Variants of an antibody Fv against Yersinia general secretion pathway protein C

The starting design was an antibody Fv, modelled with its heavy chain (HC) across a helix and neighbouring strands of Yersinia general secretion pathway protein C, and its light chain (LC) against a positively charged loop.

Target: MAEEIKNTIFFKRKYKEDDKEIIIEFENILNSPLYTGILKLVGVLEHTDKASSIAILEFKRKQNLYLEGDKIDAITIIKILKDRIIVNENGGYYTLVIL

Starting design: VH: EVQLVESGGGLVQPGGSLRLSCAASGFTLNFYILNWVRQAPGKGLEWVGEIIIAGKRSTTHYAESVKGRFTISRDDSKNSLYLQMNSLKTEDTAVYYCARLGPVDPFGRSNFYNEAPWGQGTTVTVSS VL: DIVMTQTPLSLSVTPGQPASISCKSSQSLVDEDGNSVLNWVLQKPGQSPQRLIYEASNRDSGVPDRFSGSGSGTDFTLKISRVEAEDVGVYYCMQEEDELTFGQGTKLEIK

The two are predicted to dock like this:
Amino acid sequence: MAEEIKNTIFFKRKYKEDDKEIIIEFENILNSPLYTGILKLVGVLEHTDKASSIAILEFKRKQNLYLEGDKIDAITIIKILKDRIIVNENGGYYTLVIL
Amino acid sequence: EVQLVESGGGLVQPGGSLRLSCAASGFTLNFYILNWVRQAPGKGLEWVGEIIIAGKRSTTHYAESVKGRFTISRDDSKNSLYLQMNSLKTEDTAVYYCARLGPVDPFGRSNFYNEAPWGQGTTVTVSS
Amino acid sequence: DIVMTQTPLSLSVTPGQPASISCKSSQSLVDEDGNSVLNWVLQKPGQSPQRLIYEASNRDSGVPDRFSGSGSGTDFTLKISRVEAEDVGVYYCMQEEDELTFGQGTKLEIK
Repeated sequence: MAEEIKNTIFFKRKYKEDDKEIIIEFENILNSPLYTGILKLVGVLEHTDKASSIAILEFKRKQNLYLEGDKIDAITIIKILKDRIIVNENGGYYTLVIL
Repeated sequence: EVQLVESGGGLVQPGGSLRLSCAASGFTLNFYILNWVRQAPGKGLEWVGEIIIAGKRSTTHYAESVKGRFTISRDDSKNSLYLQMNSLKTEDTAVYYCARLGPVDPFGRSNFYNEAPWGQGTTVTVSS
Repeated sequence: DIVMTQTPLSLSVTPGQPASISCKSSQSLVDEDGNSVLNWVLQKPGQSPQRLIYEASNRDSGVPDRFSGSGSGTDFTLKISRVEAEDVGVYYCMQEEDELTFGQGTKLEIK
């Protein structure tokens, strides 16, 4: 149990028994299904020492730059990663990959 | 840029209450461990507590010296954390810092791993 | 709790000379990726703490090359190859393997 909890999550620390639900939630969000709507991830500009990561997204045939926390209609940019982003749309989490 | 800004410090009597705020910018409070750390006058750094955040869920842990008196909460609409301090004692007098210090991006390869912001601190004085 | 023990607690160095600070943890700080979750933090006079080194040996952006971290597991060292006046302050080691704990701090002063 404790060994499995530590090994299956992305935290680089030991977790307590009462952390189980948070670990499961991390796994669920990380493995969120692919987004199938009209928003498309065009690219990611990786974080530098002086700047946050930027997602380049196409929406209704227009490309714009977005930061974590930015909103596009009912979609919130939750996390910008090296090759993908996680978004929330109406309470659901989804993964966008570069197509 | 990634920033944390604390506020809400002040002078309070023993037994009183105070709520500190920690406003985050440049990142969302959705996938991090954030900490409250304090420093009594002339002393070293002392951990107060943490909040582990995964989306809408979170869990908190506290140092034994504050357990039952302090509570960490979040307000996603303001991208902020709060430290509610009740039953304050003179030994709670310190500068309180909010910090993102854990290696806690759940994806392990986040561009944000090489940033560890500390706020500027907010001073709490508990005195008669 | 993981106890962090720093030595020395105070260090007075002639400018241009090296300095070395030791940090020992009561438990291994190695994560599942083989990295040691040990940071070095500097608090300059009148300022908030700032991280210098993460995962034992990685310098943060803007940290001069004269700072280096080494060690793994339970024994860690911060070295400053040539101390400058701007390096004065209190240095803390800090672990992130579990709930945060800090060394006692090492006050660095210029002779």

Numbering is sequential along each chain, and residues without an HC or LC prefix belong to the target. HC Phe31, HC Ile52 and HC Ala54 covered a hydrophobic surface including Ile22, Phe26, Ile29 and Ile78, while acidic residues from both chains paired with Lys12, Arg13 and Lys16 in the loop. Every structure and outcome here reflects a computed view of the interface, with nothing measured at the bench.

Mutant 1 combined HC R57K/R109S with LC E97Y. HC Arg57 had formed salt bridges with Glu21 and Glu25, HC Arg109 had no stable partner, and LC Glu97 lay against Lys14. Compared with the start, the set was predicted to enhance affinity, and it became the running best. HC Lys57 gave up the bridges, HC Ser109 grazed Lys79 and Ile80, and LC Tyr97 kept a backbone hydrogen bond to Lys14. New packing of HC Phe107 against Phe26 and Ile29 may have helped, but no single substitution could be credited.

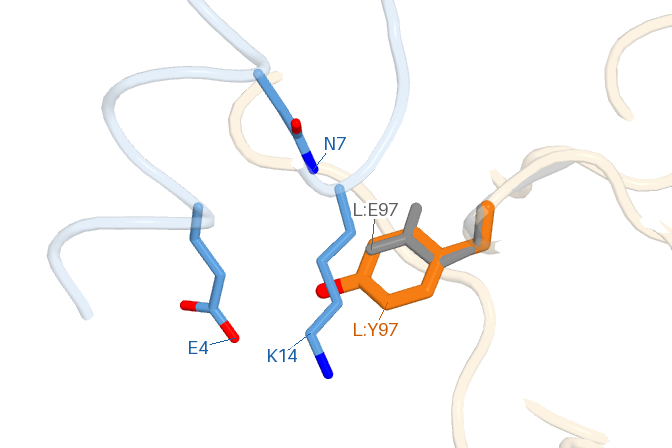
LC E97Y near Glu4, Asn7 and Lys14, with the old side chain gray, the new one orange and target residues blue. In every panel, a dashed line is a polar contact in that particular model; the discussion ignores those that don't recur across predictions.

Mutant 2 paired HC E50W with LC Y97D, replacing a salt bridge to Arg13 and a tyrosine against Lys14. Probably, the pair left the binder holding the target about as tightly in the model, and it was set aside. HC Trp50 rested against Arg13, while LC Asp97 formed a salt bridge with Lys14, so one charge pair may have offset the loss of another.

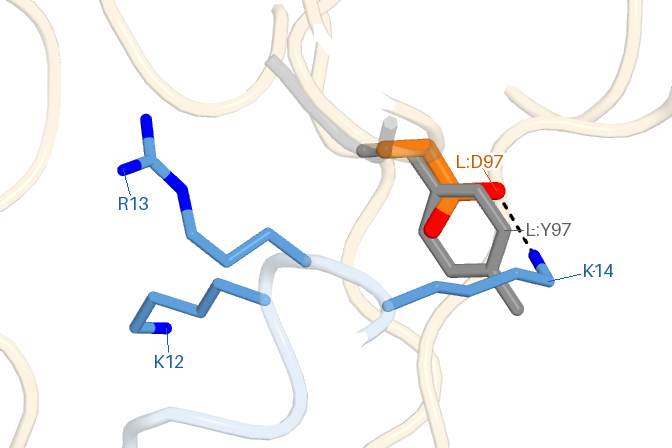
LC Y97D beside Lys12, Arg13 and Lys14.

Mutant 3 carried HC F31Y/S109T and LC D98S. HC Phe31 had covered Phe26, Ile29, Ile78 and Tyr93, HC Ser109 made only glancing contact, and LC Asp98 paired with Lys16. With these substitutions, predicted binding held steady, and the running best stayed. HC Tyr31 covered much the same patch and HC Thr109 reached Leu30, perhaps compensating for the salt bridge that LC Ser98 could not make.

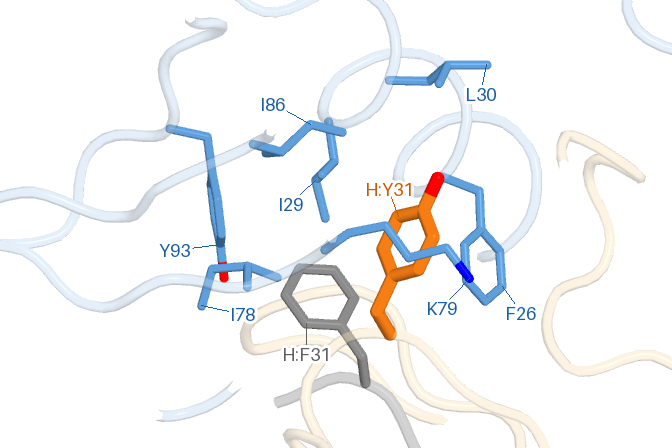
HC F31Y among Phe26, Ile29, Ile78 and Lys79.

Mutant 4 was HC A54F/S109K. HC Ala54, in CDR-H2, had sat against Ile22, Glu25 and Phe26 on the helix, and HC Ser109 brushed Lys79 and Ile80. Computationally, this binder compared very unfavorably with the running best and was dropped. It could not be placed reliably, so there were no contacts to interpret. A ring may have crowded the helix, or the new lysine may have been repelled by Lys79.

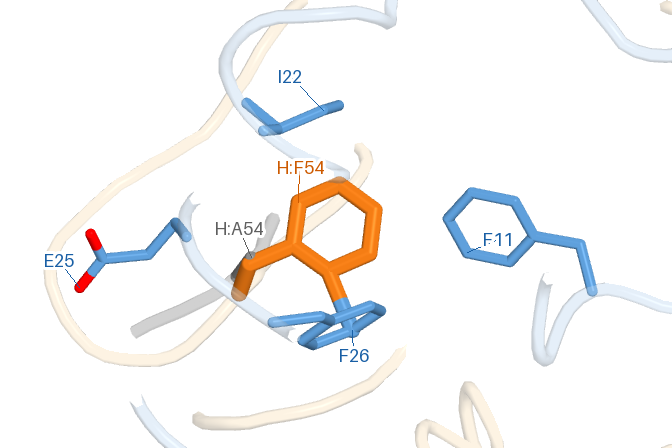
HC A54F with Phe11, Ile22, Glu25 and Phe26.

Mutant 5 joined HC Y32F/I33L to LC N58R. Of the old residues, only HC Ile33 had consistently touched the target, at Arg13. The set was predicted to preserve the affinity of the running best, and it was not kept. HC Leu33 still met Arg13 and the other two found no lasting partner, which plausibly explained the tie.

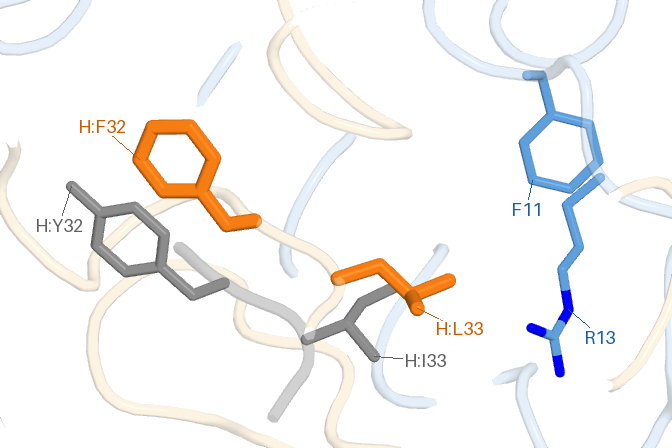
HC Y32F/I33L near Phe11 and Arg13.

Mutant 6 carried HC F31V/E50W and LC E32F. HC Phe31 had lain on the hydrophobic patch, HC Glu50 paired with Arg13, and LC Glu32 had no regular contact. These substitutions probably left modelled binding about as tight, and the running best stood. The smaller HC Val31 touched Phe26 and Lys79, HC Trp50 leaned on Arg13, and LC Phe32 reached Lys6. New hydrogen bonds elsewhere may have balanced the lost packing.

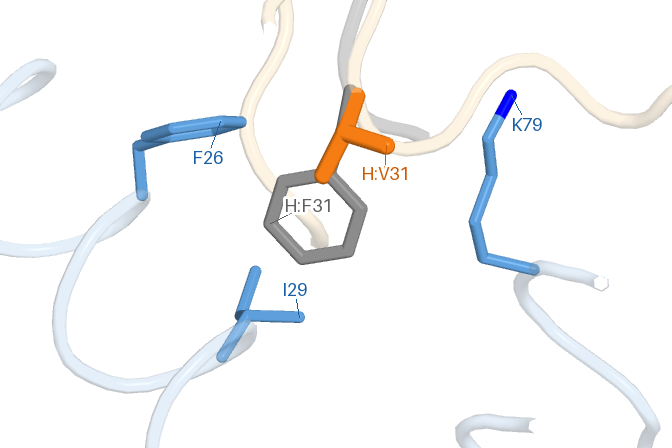
HC F31V beside Phe26, Ile29 and Lys79.

Mutant 7 was HC A54I/V104F, changing the alanine against the helix and a CDR-H3 valine without a stable contact. With this pair, predicted binding improved, giving a new running best. HC Ile54 met Ile22, Glu25 and Phe26, and HC Phe104 reached Ile9. The Fv also shifted, adding backbone hydrogen bonds from HC Lys56 to Tyr93 and from LC Glu32 to Phe11. Extra hydrophobic burial or the new seating could have been responsible.

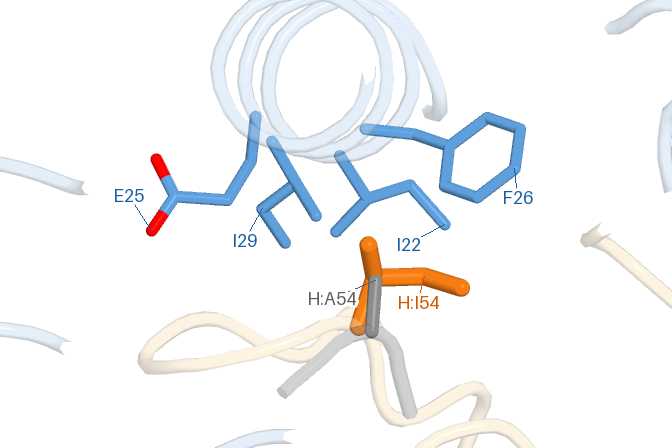
HC A54I facing Ile22, Glu25, Phe26 and Ile29.

Mutant 8 was HC T59W/F107Y. HC Thr59 had touched Ile22, while HC Phe107 nestled among Phe26, Ile29, Leu30, Lys79, Leu81 and Ile86. Computationally, the mutant bound less well than the running best and was discarded. The pose moved, HC Trp59 spread along the helix, and HC Tyr107 touched only Ile5 and Leu30. A hydroxyl may have suited that oily site poorly, although the tryptophan could also have displaced the Fv.

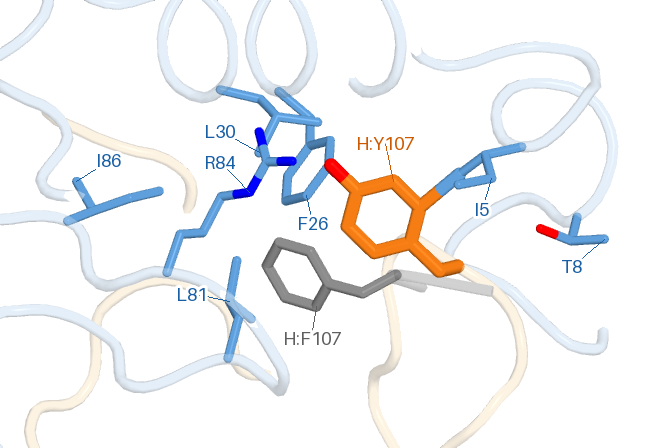
HC F107Y with Ile5, Phe26, Leu30, Leu81 and Ile86.

Mutant 9 was HC I33L/I54Y. HC Ile33 had contacted Ile9 and Arg13, and HC Ile54 the helix. Compared with the running best, the pair was predicted to reduce affinity sharply, and it was dropped. HC Tyr54 kept the same neighbours, but the Fv moved, HC Leu33 only skimmed Arg13, and HC Lys56 lost Asn88 and Tyr93. Since mutant 5 had tolerated the leucine, the bulky ring was the likelier cause.

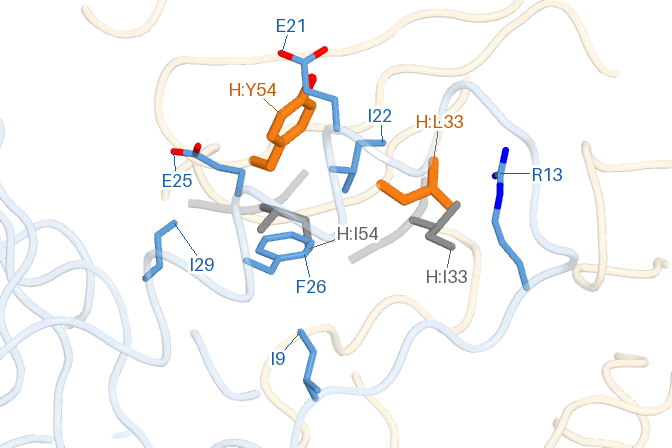
HC I33L/I54Y near Ile9, Arg13, Ile22, Glu25 and Phe26.

Mutant 10 paired HC E50D with LC Y97R. HC Glu50 had bridged to Arg13, and LC Tyr97, in CDR-L3, lay along Arg13 and Lys14. Probably, the pair left the binder gripping more tightly in the model, and it became the running best. HC Asp50 kept the bridge, while LC Arg97 added hydrogen bonds to the backbone of Phe11 and Lys12. Arginine can donate to backbone carbonyls, which may explain how a positive residue suited a positive loop.

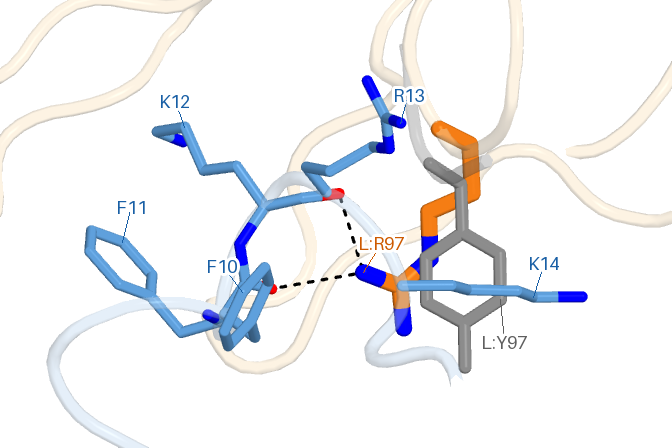
LC Y97R along Phe11, Lys12, Arg13 and Lys14.

Mutant 11 was HC D50E/P106L, altering the partner of Arg13 and a CDR-H3 proline resting on Phe26. With these substitutions, predicted binding weakened, and neither was kept. HC Glu50 retained the salt bridge and HC Leu106 engaged Ile9, but HC Ile52 lost Phe10 and HC Lys56 lost its bond to Glu25. A longer acid or a less rigid loop may have disturbed the surrounding fit.

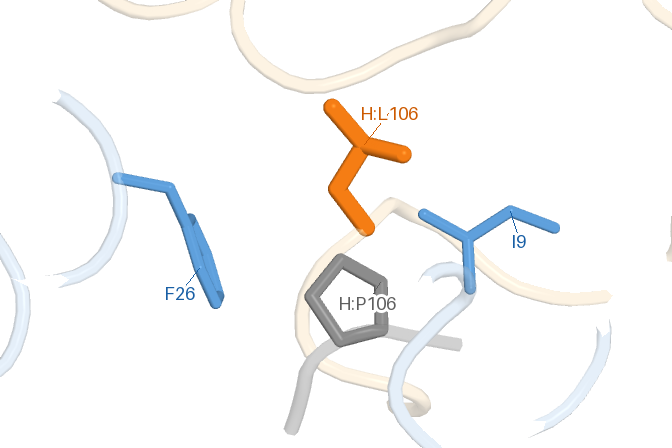
HC P106L with Ile9 and Phe26.

Mutant 12 was LC E55Q/R97W. LC Glu55 had paired with Lys12, and LC Arg97 bonded to the loop's backbone. Computationally, this binder compared unfavorably with the running best, which stayed. LC Gln55 had no persistent contact, and LC Trp97 lay along the loop without the bonds to Phe11 and Lys12. Packing apparently did not replace the lost polar interactions.

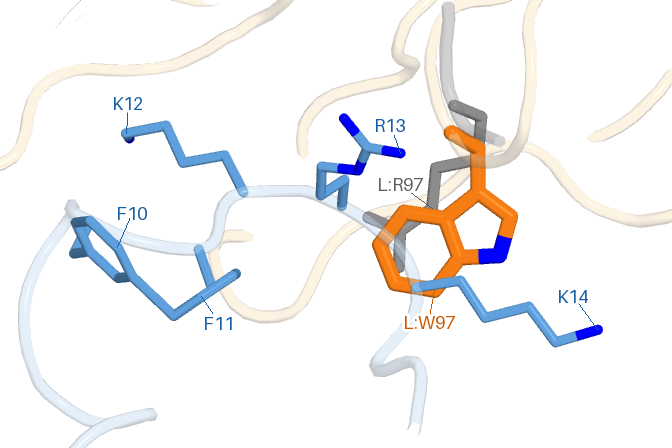
LC R97W beside Phe11, Lys12, Arg13 and Lys14.

Mutant 13 was HC D50E/I54A/P106L, at positions that had touched Arg13, the helix face and Phe26, respectively. The trio was predicted to preserve affinity, leaving the running best in place. HC Glu50 held Arg13, HC Ala54 touched Ile22 and Phe26, and HC Leu106 reached Ile9, Phe10 and Phe26. Only the alanine distinguished this from mutant 11, suggesting that a smaller residue left room for the leucine.

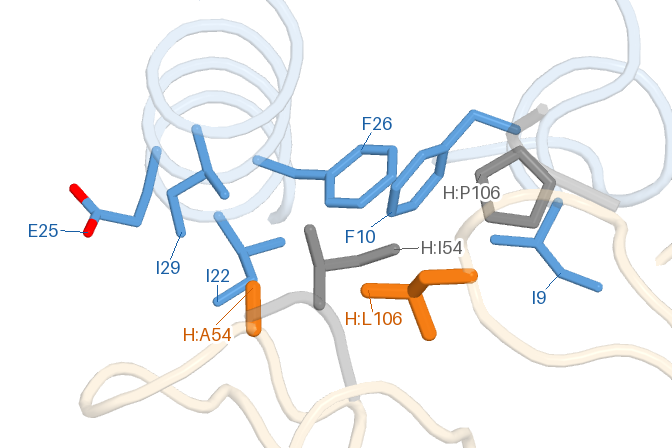
HC I54A/P106L near Ile9, Phe10, Ile22 and Phe26.

Mutant 14 combined HC D50E with LC D31F/R97Y. HC Asp50 and LC Asp31 had paired with Arg13 and Lys12, respectively, and LC Arg97 held the loop's backbone. The set probably left modelled binding weaker, and it was not carried forward. HC Glu50 kept its bridge, LC Phe31 offered only packing, and LC Tyr97 contacted only Lys14. As in mutant 12, losing polar contacts around Lys12 was a plausible cause.

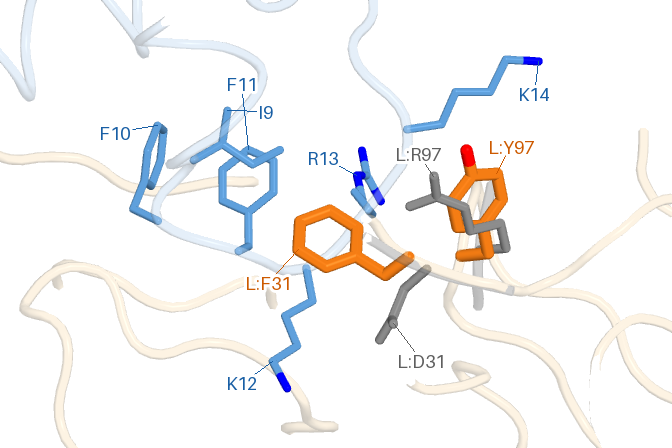
LC D31F/R97Y with Ile9, Lys12, Arg13 and Lys14.

Mutant 15 paired HC P106F with LC V37Y. The proline had rested on Phe26, and the valine scarcely reached Lys12. With this pair, predicted binding weakened greatly, and the running best stood. HC Phe106 met Phe10, Phe11 and Phe26, and LC Tyr37 bonded to the backbone of Lys12. However, the Fv shifted and lost hydrogen bonds to Asp19 and Glu25, so the added bulk may have unseated CDR-H2.

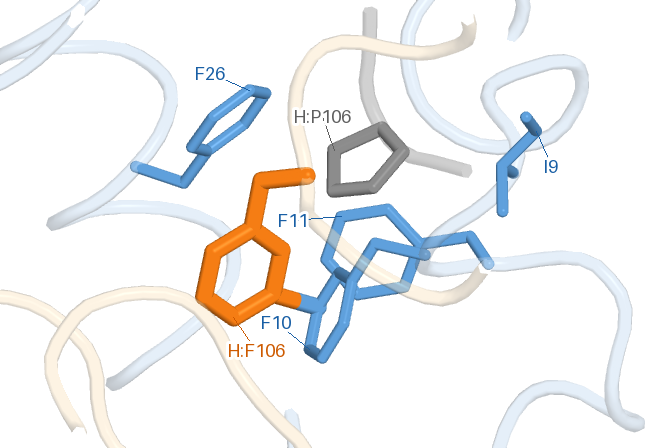
HC P106F among Ile9, Phe10, Phe11 and Phe26.

Mutant 16 was HC G26F/I33D, both in CDR-H1. HC Gly26 had grazed Ala51, and HC Ile33 lay against Arg13. Computationally, it bound far less well than the running best and was dropped. HC Phe26 only brushed Ser52, while HC Asp33 gained a salt bridge to Arg13. The new contacts did not explain so large a loss; burying another acid near HC Asp50, or giving up glycine's flexibility, might have contributed.

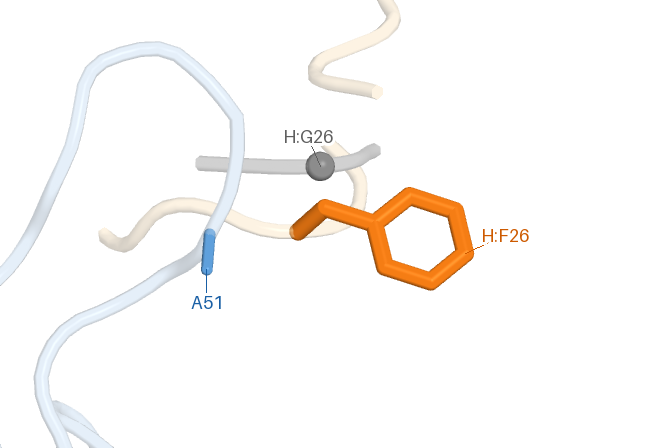
HC G26F near Ala51.

The best design overall was mutant 10, predicted to bind far better than the start. It had accumulated HC E50D/A54I/R57K/V104F/R109S and LC E97R.

Final design: VH: EVQLVESGGGLVQPGGSLRLSCAASGFTLNFYILNWVRQAPGKGLEWVGDIIIIGKKSTTHYAESVKGRFTISRDDSKNSLYLQMNSLKTEDTAVYYCARLGPFDPFGSSNFYNEAPWGQGTTVTVSS VL: DIVMTQTPLSLSVTPGQPASISCKSSQSLVDEDGNSVLNWVLQKPGQSPQRLIYEASNRDSGVPDRFSGSGSGTDFTLKISRVEAEDVGVYYCMQERDELTFGQGTKLEIK

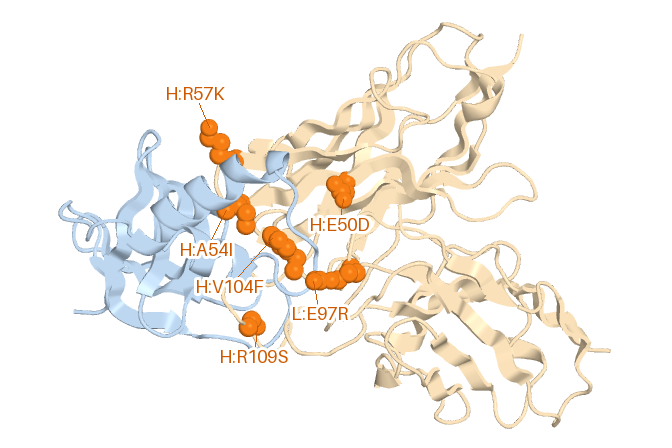
The final complex, with the target pale blue, the binder pale orange and side chains that differ from the start as orange spheres.

Against the target's hydrophobic surface, the predictions favored nonpolar side chains: HC Phe107 near Phe26, Leu81 and Ile86, HC Phe104 on Ile9 and Phe10, and isoleucine or, depending on its neighbours, alanine at HC 54. HC 31 accepted phenylalanine, tyrosine or valine. At the basic loop, they favored LC Asp31 and LC Glu55 around Lys12, LC Arg97 along the backbone, and HC Asp50 with an aliphatic HC 33 at Arg13, although tryptophan at HC 50 was tolerated earlier.

They disfavored designs with an aromatic ring at HC 54, fewer polar partners for Lys12, or the pairs HC T59W/F107Y, HC G26F/I33D and HC P106F with LC V37Y. Because substitutions came in groups, these preferences were firmer for combinations than for single residues.